# Nanobody variants against a Vibrionaceae pyridoxamine 5-phosphate oxidase

The target is pyridoxamine 5-phosphate oxidase from Vibrionaceae.

Target sequence, possibly a single domain: MNHNLALLPPDEKQKIELDKQASFSVWQVKNALADKSILTHQAKEITDENERAHFIECVEKYSKMMGL

Starting nanobody, numbered sequentially along the chain: DVQLVESGGGLVQPGGSLRLSCAASGFTLDFYRMGWFRQAPGKEREFIGAIYLLVDLAYYADSEQGRFTISRDNSKNTLYLQMNSLRPEDTAVYYCAKSESGLKGNRREENYDYWGQGTLVTVSS

The two are predicted to dock like this:
Amino acid sequence: MNHNLALLPPDEKQKIELDKQASFSVWQVKNALADKSILTHQAKEITDENERAHFIECVEKYSKMMGL
Amino acid sequence: DVQLVESGGGLVQPGGSLRLSCAASGFTLDFYRMGWFRQAPGKEREFIGAIYLLVDLAYYADSEQGRFTISRDNSKNTLYLQMNSLRPEDTAVYYCAKSESGLKGNRREENYDYWGQGTLVTVSS
Repeated sequence: MNHNLALLPPDEKQKIELDKQASFSVWQVKNALADKSILTHQAKEITDENERAHFIECVEKYSKMMGL
Repeated sequence: DVQLVESGGGLVQPGGSLRLSCAASGFTLDFYRMGWFRQAPGKEREFIGAIYLLVDLAYYADSEQGRFTISRDNSKNTLYLQMNSLRPEDTAVYYCAKSESGLKGNRREENYDYWGQGTLVTVSS
């Protein structure tokens, strides 16, 4: 049971965390809790190109879902 | 209908600058990518750079980083390519392109769904 958590590849775990970050940030913007610029700032802080692209794709997905 | 119309091409001296425009109609500059490509005679179409519209974040081919800048003016529904320090090797037809899906985000031309007709840039003395 506990040893199965070690089977998640590190890059897949990070993709899940970026997806969660994107979902939360878009939700904040949708509800006027944060300015839209946080999405750009968060994307710029991600130094790995593949992680940044994934984050931006998630932001786009959630923006369309939430009607932003 | 989606349409892209490039303009601003012409003859420029080596070392000069030129700004290309891509007027968009049929969509707003909100989502996914717009990009710039070029094609010199007898060569394959080459990626120059693209912008993620929603987050206003541009990225460029390694060979072009620093000389070219992508920007846009949403009030005019227009994308721009500012080209500086032009060389004869930059002579080409320049195309803008639009992607309709964020899930196909890469630098390859087959991942762009709409294309303009192109505008010719000639860099010569």

None of these binders has been made or assayed; all structures and binding effects are computed predictions.

## CDR1 and CDR3 around target E60

Round 1 tries F31Y/G102T, and for this variant binding probably improves. Binder F31 lies against target S63 and K64, whereas Y31 lies against E60 and K64. Binder G102 only grazes target E57 and E60, but T102 packs against A53, I56 and E57 and hydrogen bonds to E60. Threonine plausibly suits this mixed helical surface by offering both a methyl and a hydroxyl, though neither substitution is tested alone.

Elsewhere, binder Y32 gains a hydrogen bond to target K64, binder Y59 gains one to target R52, and binder L57 trades target R52 for A43. This variant becomes the current lead.

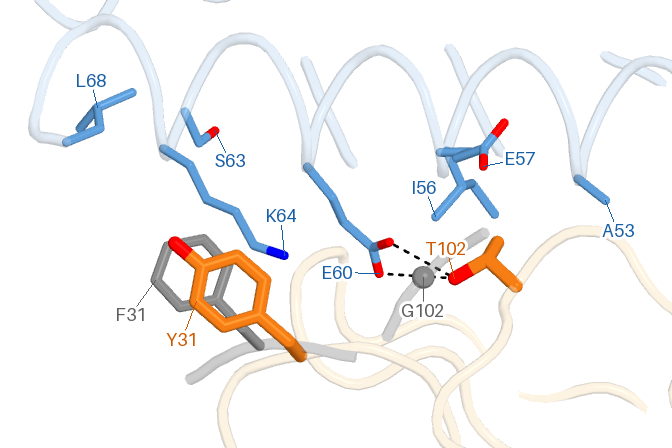
F31Y/G102T near target A53, I56, E57, E60 and K64, with old side chains gray, new ones orange and target residues blue. Only one of the repeated predictions is pictured each time, with dashes for its possible hydrogen bonds; the text counts only contacts that most of the models share.

## CDR2 and its neighbours on the helical face

Round 2 is L54G/T102G, and scoring it suggests much poorer binding. In the current lead, binder L54 rests on target V59 and E60, while binder T102 hydrogen bonds to that same glutamate. Both side chains are now gone, and the variant cannot be placed reliably. Lost packing and floppier loops are both reasonable explanations.

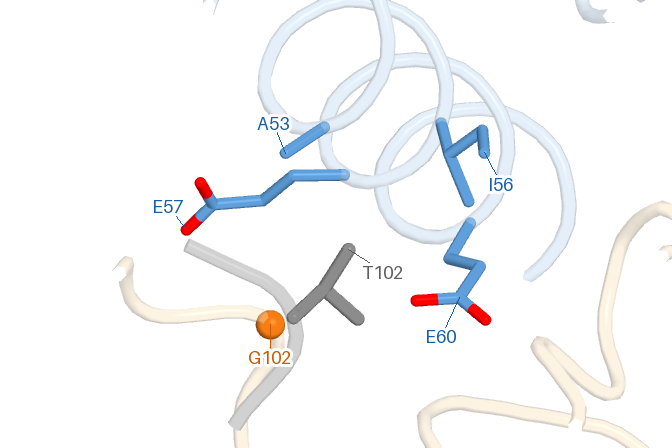
T102G beside target A53, I56, E57 and E60.

In round 3, the V55L substitution is predicted to be roughly neutral for affinity. Binder V55 contacts target L39 and I56, with a backbone hydrogen bond to T40. Leucine keeps all this and adds packing against T40. Binder T102 gains hydrogen bonds to target A53 and E57 but stops packing on E57, while binder Y32 loses its bond to target K64 and binder L57 leaves target A43. The changes seem to cancel, and the current lead keeps valine.

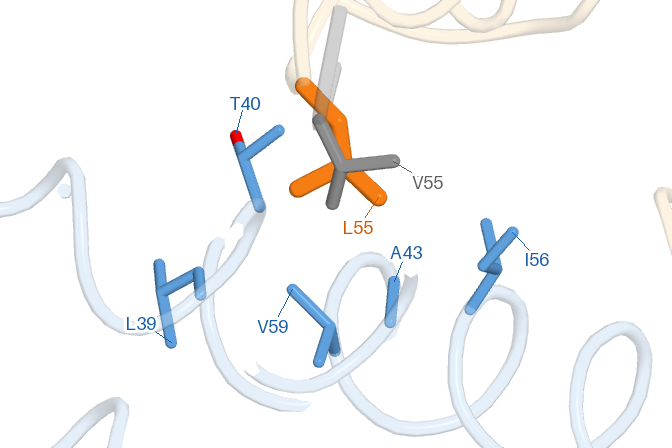
V55L among target L39, T40, A43, I56 and V59.

For the Y52I/V55H variant of round 4, binding probably deteriorates sharply. Binder Y52 and V55 both lean on target I56 in the current lead, and no convincing complex emerges once they are replaced. Isoleucine may lack the reach of the tyrosine ring, and histidine may be too polar beside target L39. Either could be responsible.

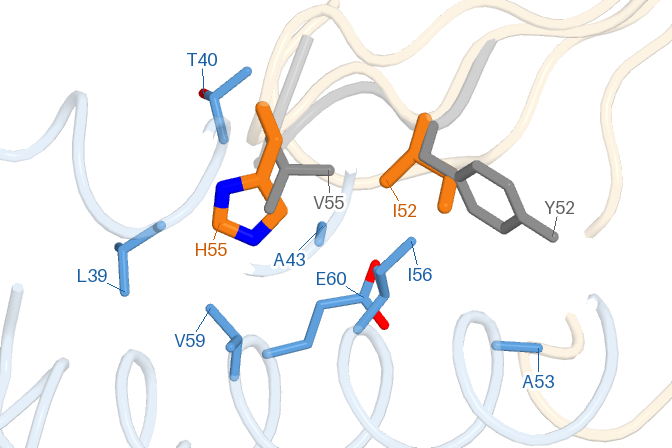
Y52I/V55H laid onto the earlier design's pose, near target L39, T40, I56 and V59.

Scoring Y52N/T102G in round 5 suggests far weaker binding. Binder Y52 and T102 also share target I56, and this pair removes the ring from one and the whole side chain from the other. The binding mode becomes uncertain, so it is only an inference that uncovering I56 and giving up a hydrogen bond to target E60 cause the loss.

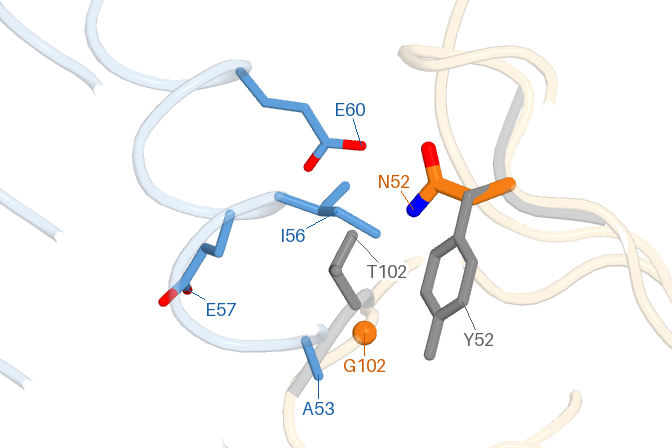
Y52N/T102G overlaid on the earlier design's pose, with target A53, I56, E57 and E60.

In round 6, the Y52N/L54I substitutions greatly reduce predicted affinity. Binder T102 is retained this time, yet there is still no dependable pose. Asparagine offers target I56 little nonpolar surface, while the branching of isoleucine could disturb the fit that binder L54 has against target V59 and E60. The recurring loss of binder Y52 is suggestive, although it has always come with a second change.

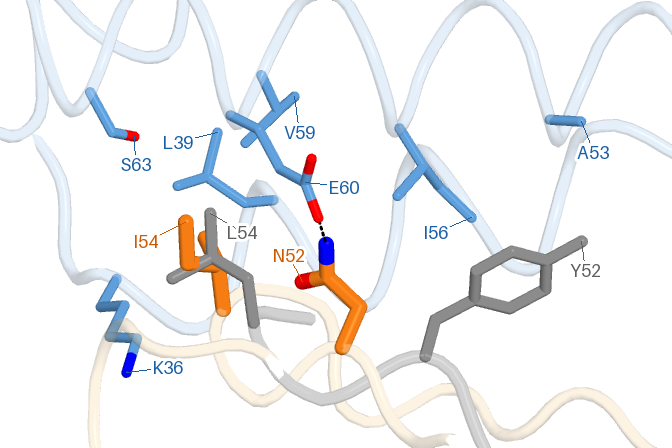
Y52N/L54I near target L39, I56, V59, E60 and S63.

Round 7 tries L57E alone, and binding probably deteriorates severely. Binder L57 packs against target A43 and K44. One might expect glutamate to pair with that lysine, but the variant finds no well-defined position on the target. The site more likely favors a nonpolar group against the alanine methyl and the hydrocarbon stem of the lysine.

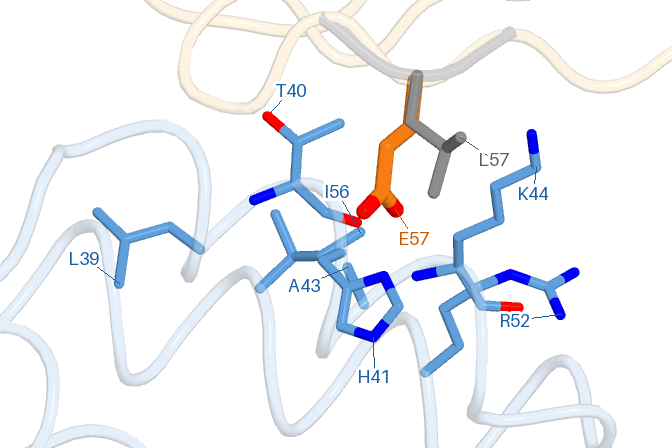
L57E laid onto the earlier design's pose, beside target T40, A43, K44 and R52.

Scoring Y52R/Y59M in round 8 points to much poorer binding. In the current lead, binder Y52 covers target I56, and binder Y59 both packs against and hydrogen bonds to target R52. The variant brings a charge to the first site and removes the hydroxyl from the second. With no trustworthy model of the complex, neither effect can be singled out.

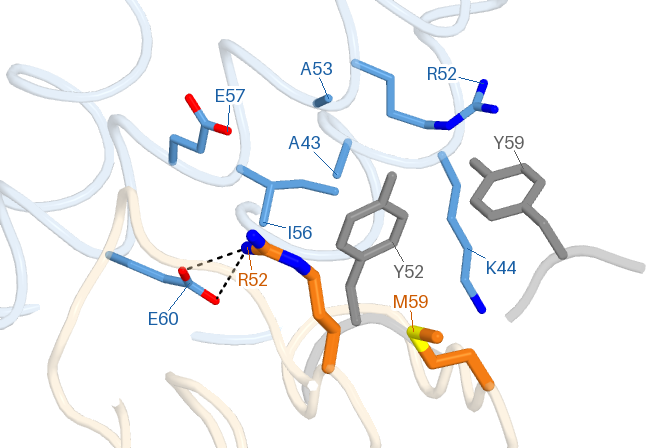
Binder substitutions Y52R/Y59M near target A43, R52, A53 and I56.

## Across the three binding loops

In round 9, the Y32M substitution is expected to reduce affinity. Binder Y32 packs against target E60, makes a backbone hydrogen bond to it, and also hydrogen bonds to target K64. Methionine could in principle keep the backbone bond, but its side chain is a poor hydrogen-bonding partner between these charged residues. That reading is tentative because the variant's placement is unresolved.

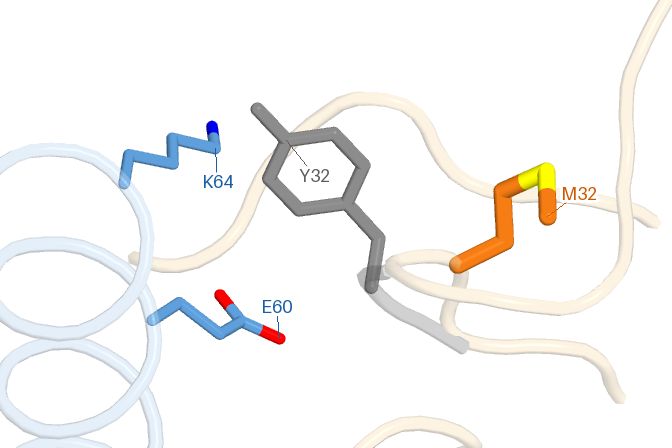
Y32M superimposed on the earlier design's pose, with target E60 and K64.

For L57V/T102I, in round 10, binding probably deteriorates a great deal. Valine shortens the binder side chain that reaches target A43 and K44. Isoleucine keeps the branching of binder T102 but has no hydroxyl to offer target E60. No reliable pose is obtained, and the pair suggests that hydrophobicity alone is insufficient at one or both positions.

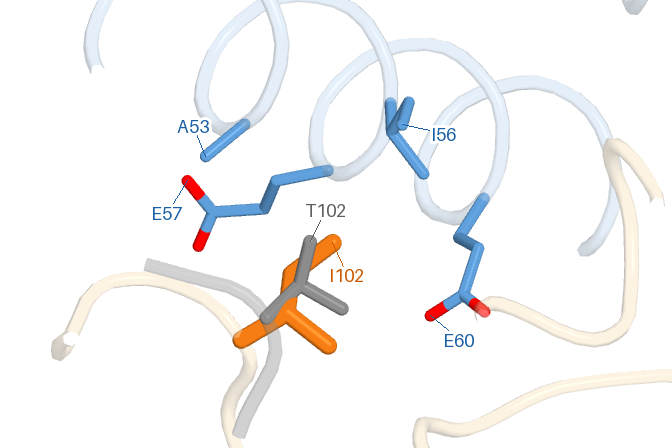
T102I beside target A53, I56, E57 and E60.

Scoring R33A in round 11 suggests better binding. Neither arginine nor alanine at binder position 33 makes a persistent contact with the target. In fact, binder Y59 loses its interactions with target R52, and binder T102 stops packing against target I56, so the contacts do not explain the gain. Removing a bulky charge might help the loops settle. R33A is carried into the current lead.

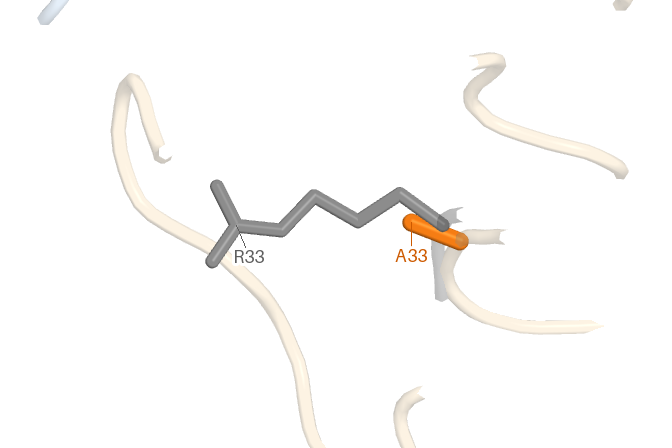
R33A, with no target residue close enough to be drawn.

In round 12, the L54K/G105N substitutions enhance predicted affinity. Where binder L54 packs against target V59 and E60, K54 runs along E60 and S63 and hydrogen bonds to the backbone of target L68. Lysine seems to fit because its stem can pack while its amine reaches a polar partner. Binder position 105 only brushes target E49 before and after, although a contribution from asparagine cannot be excluded.

Binder V55 also picks up target V59, and binder Y59 recovers its packing and hydrogen bond with target R52. Both substitutions join the current lead.

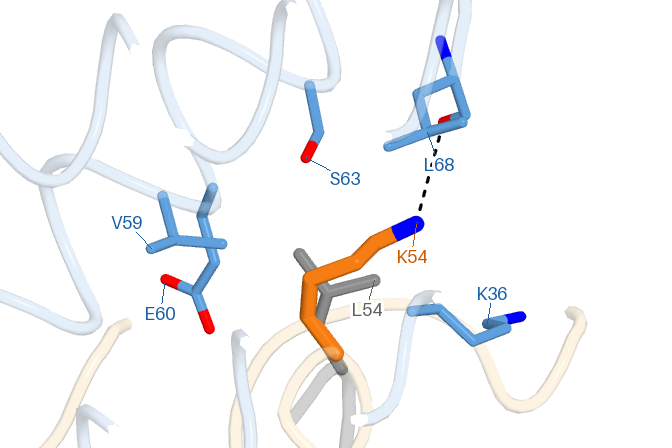
L54K near target K36, V59, E60, S63 and L68.

## CDR2 beside target L39 to K44

Round 13 tries K54I/D56G, for which binding probably deteriorates sharply. Binder I54 sits on target V59 and E60, much as leucine did, giving up S63 and the bond to L68. Binder V55 loses target V59, and binder K104 loses target A53. Position 56 of the binder hardly meets target T40 in either form, but glycine could loosen the loop, so the loss cannot be assigned to the lysine's removal alone.

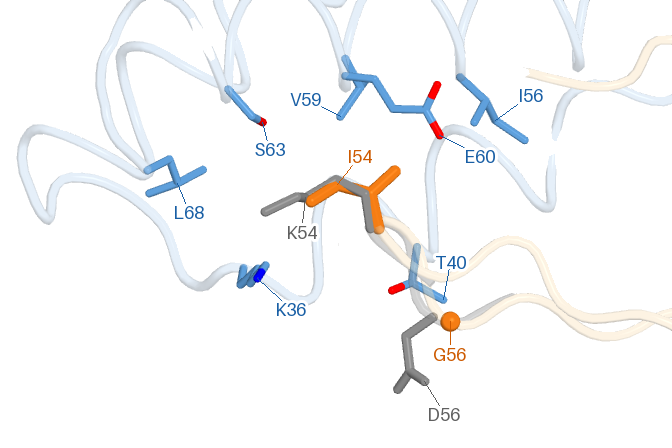
K54I/D56G with target T40, V59, E60, S63 and L68.

Scoring V55H/N105Y in round 14 suggests far poorer binding. Binder V55 now sits among target L39, A43, I56 and V59, a thoroughly aliphatic setting, while binder N105 only skims target E49. The variant has no credible docked arrangement. As in round 4, histidine looks ill suited to this patch, though the bulky tyrosine may also interfere.

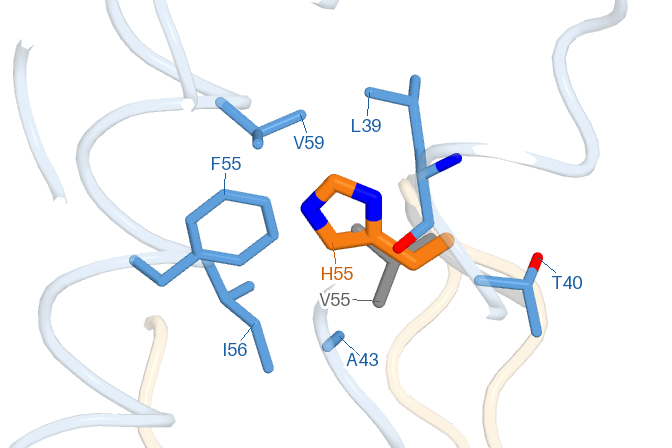
V55H laid onto the earlier design's pose, among target L39, A43, F55, I56 and V59.

In round 15, the L57D substitution strongly reduces computed affinity. The packing of binder L57 against target A43 and K44 gives way to glancing contacts with A43, K44 and R52, and binder K104 leaves target A53. Aspartate forms no salt bridge with either basic neighbour. Together with L57E, this argues that the position needs nonpolar packing despite the positive charges around it.

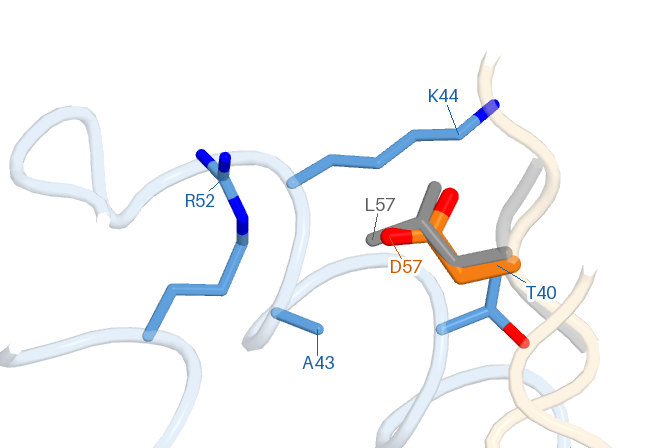
L57D beside target T40, A43, K44 and R52.

## The polar rim

For the Y31H variant of round 16, binding probably deteriorates substantially. Binder Y31 spreads across target E60, S63 and K64 in the current lead. Histidine replaces that packing with a hydrogen bond to E60, while binder T102 loses its own bond to the same glutamate. The broad contact of the larger ring appears to be worth more than this exchange of polar partners.

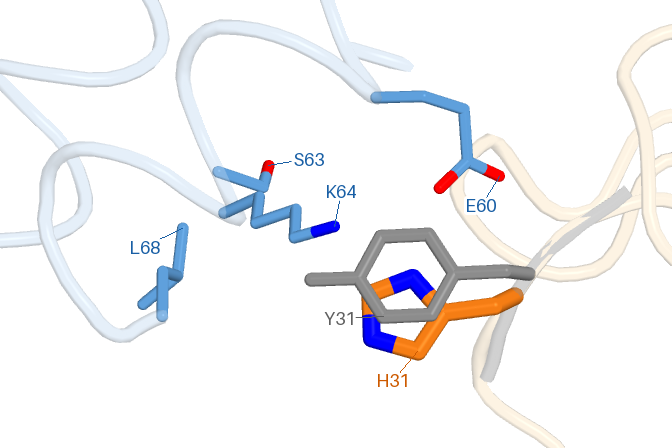
Y31H near target E60, S63, K64 and L68.

Scoring Y32Q/K104S in round 17 suggests essentially unchanged binding. Binder Q32 keeps the backbone hydrogen bond to target E60 but loses the ring packing and the bond to target K64. Binder K104 rests on target A53, whereas S104 packs against target E49 and N50 and hydrogen bonds to N50. The serine may offset a loss at position 32, or polar glutamine may be better tolerated there than methionine. Neither substitution is kept.

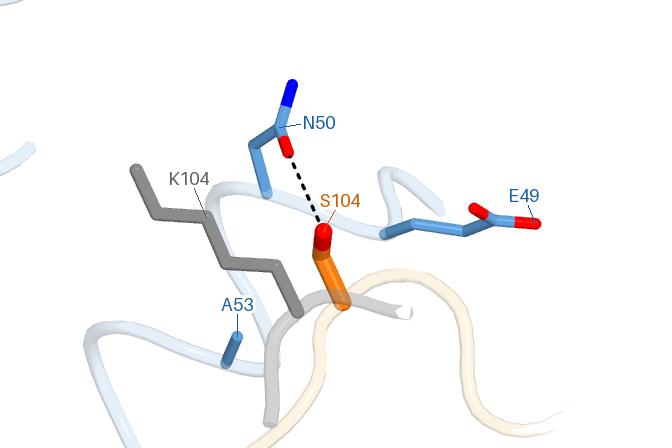
K104S beside target E49, N50 and A53.

In round 18, the Y59E substitution is predicted to be about neutral for affinity. The packing and hydrogen bond between binder Y59 and target R52 become a salt bridge, apparently of similar value. Unlike aspartate at binder position 57, this carboxylate does find a charged partner. The current lead retains tyrosine.

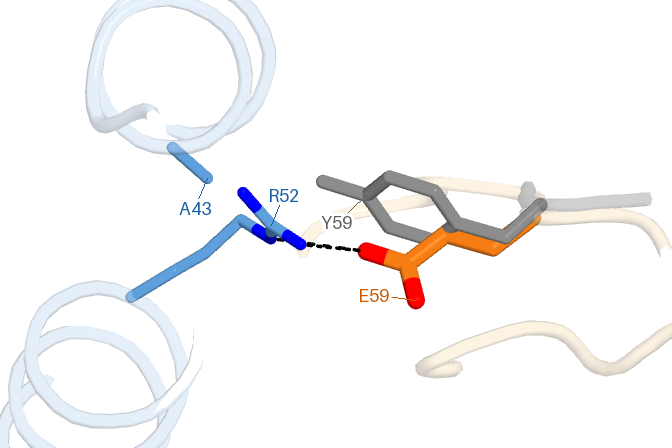
Y59E with target A43 and R52.

## The whole interface

The best design overall comes from round 12. It carries F31Y/R33A/L54K/G102T/G105N and is predicted to bind far better than the starting nanobody.

Its sequence: DVQLVESGGGLVQPGGSLRLSCAASGFTLDYYAMGWFRQAPGKEREFIGAIYLKVDLAYYADSEQGRFTISRDNSKNTLYLQMNSLRPEDTAVYYCAKSESTLKNNRREENYDYWGQGTLVTVSS

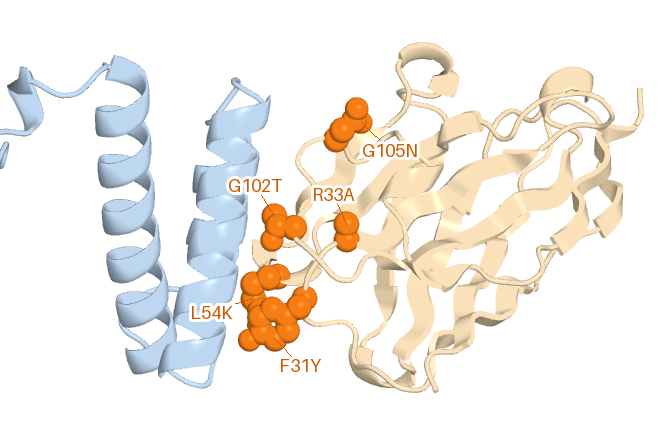
The whole final complex, with the target pale blue, the binder pale orange and side chains that differ from the start as orange spheres.

The predictions favor a binder that covers the target's nonpolar patch at L39, A43, I56 and V59 with CDR2. That means an aliphatic residue at binder position 55, either valine or leucine, and leucine at 57. Binder Y52 is worth keeping against target I56, although all the evidence for it comes from paired substitutions.

Around target E60, the favored side chains combine packing with polarity. Binder position 31 prefers a broad aromatic ring, threonine at 102 hydrogen bonds to the glutamate, and lysine at 54 reaches past it to the backbone of target L68. Each of these arrives with a second substitution, so their individual gains are uncertain. Alanine is preferred to arginine at binder position 33, despite making no steady contact. There is more freedom at the rim, where binder position 59 accepts tyrosine or glutamate, and Y32 can give way to glutamine, at least alongside K104S.

The predictions argue most directly against acidic residues at binder position 57, histidine at 31 and, less strongly, methionine at 32. Paired substitutions also caution against histidine at 55 and against glycine or isoleucine at 54 or 102.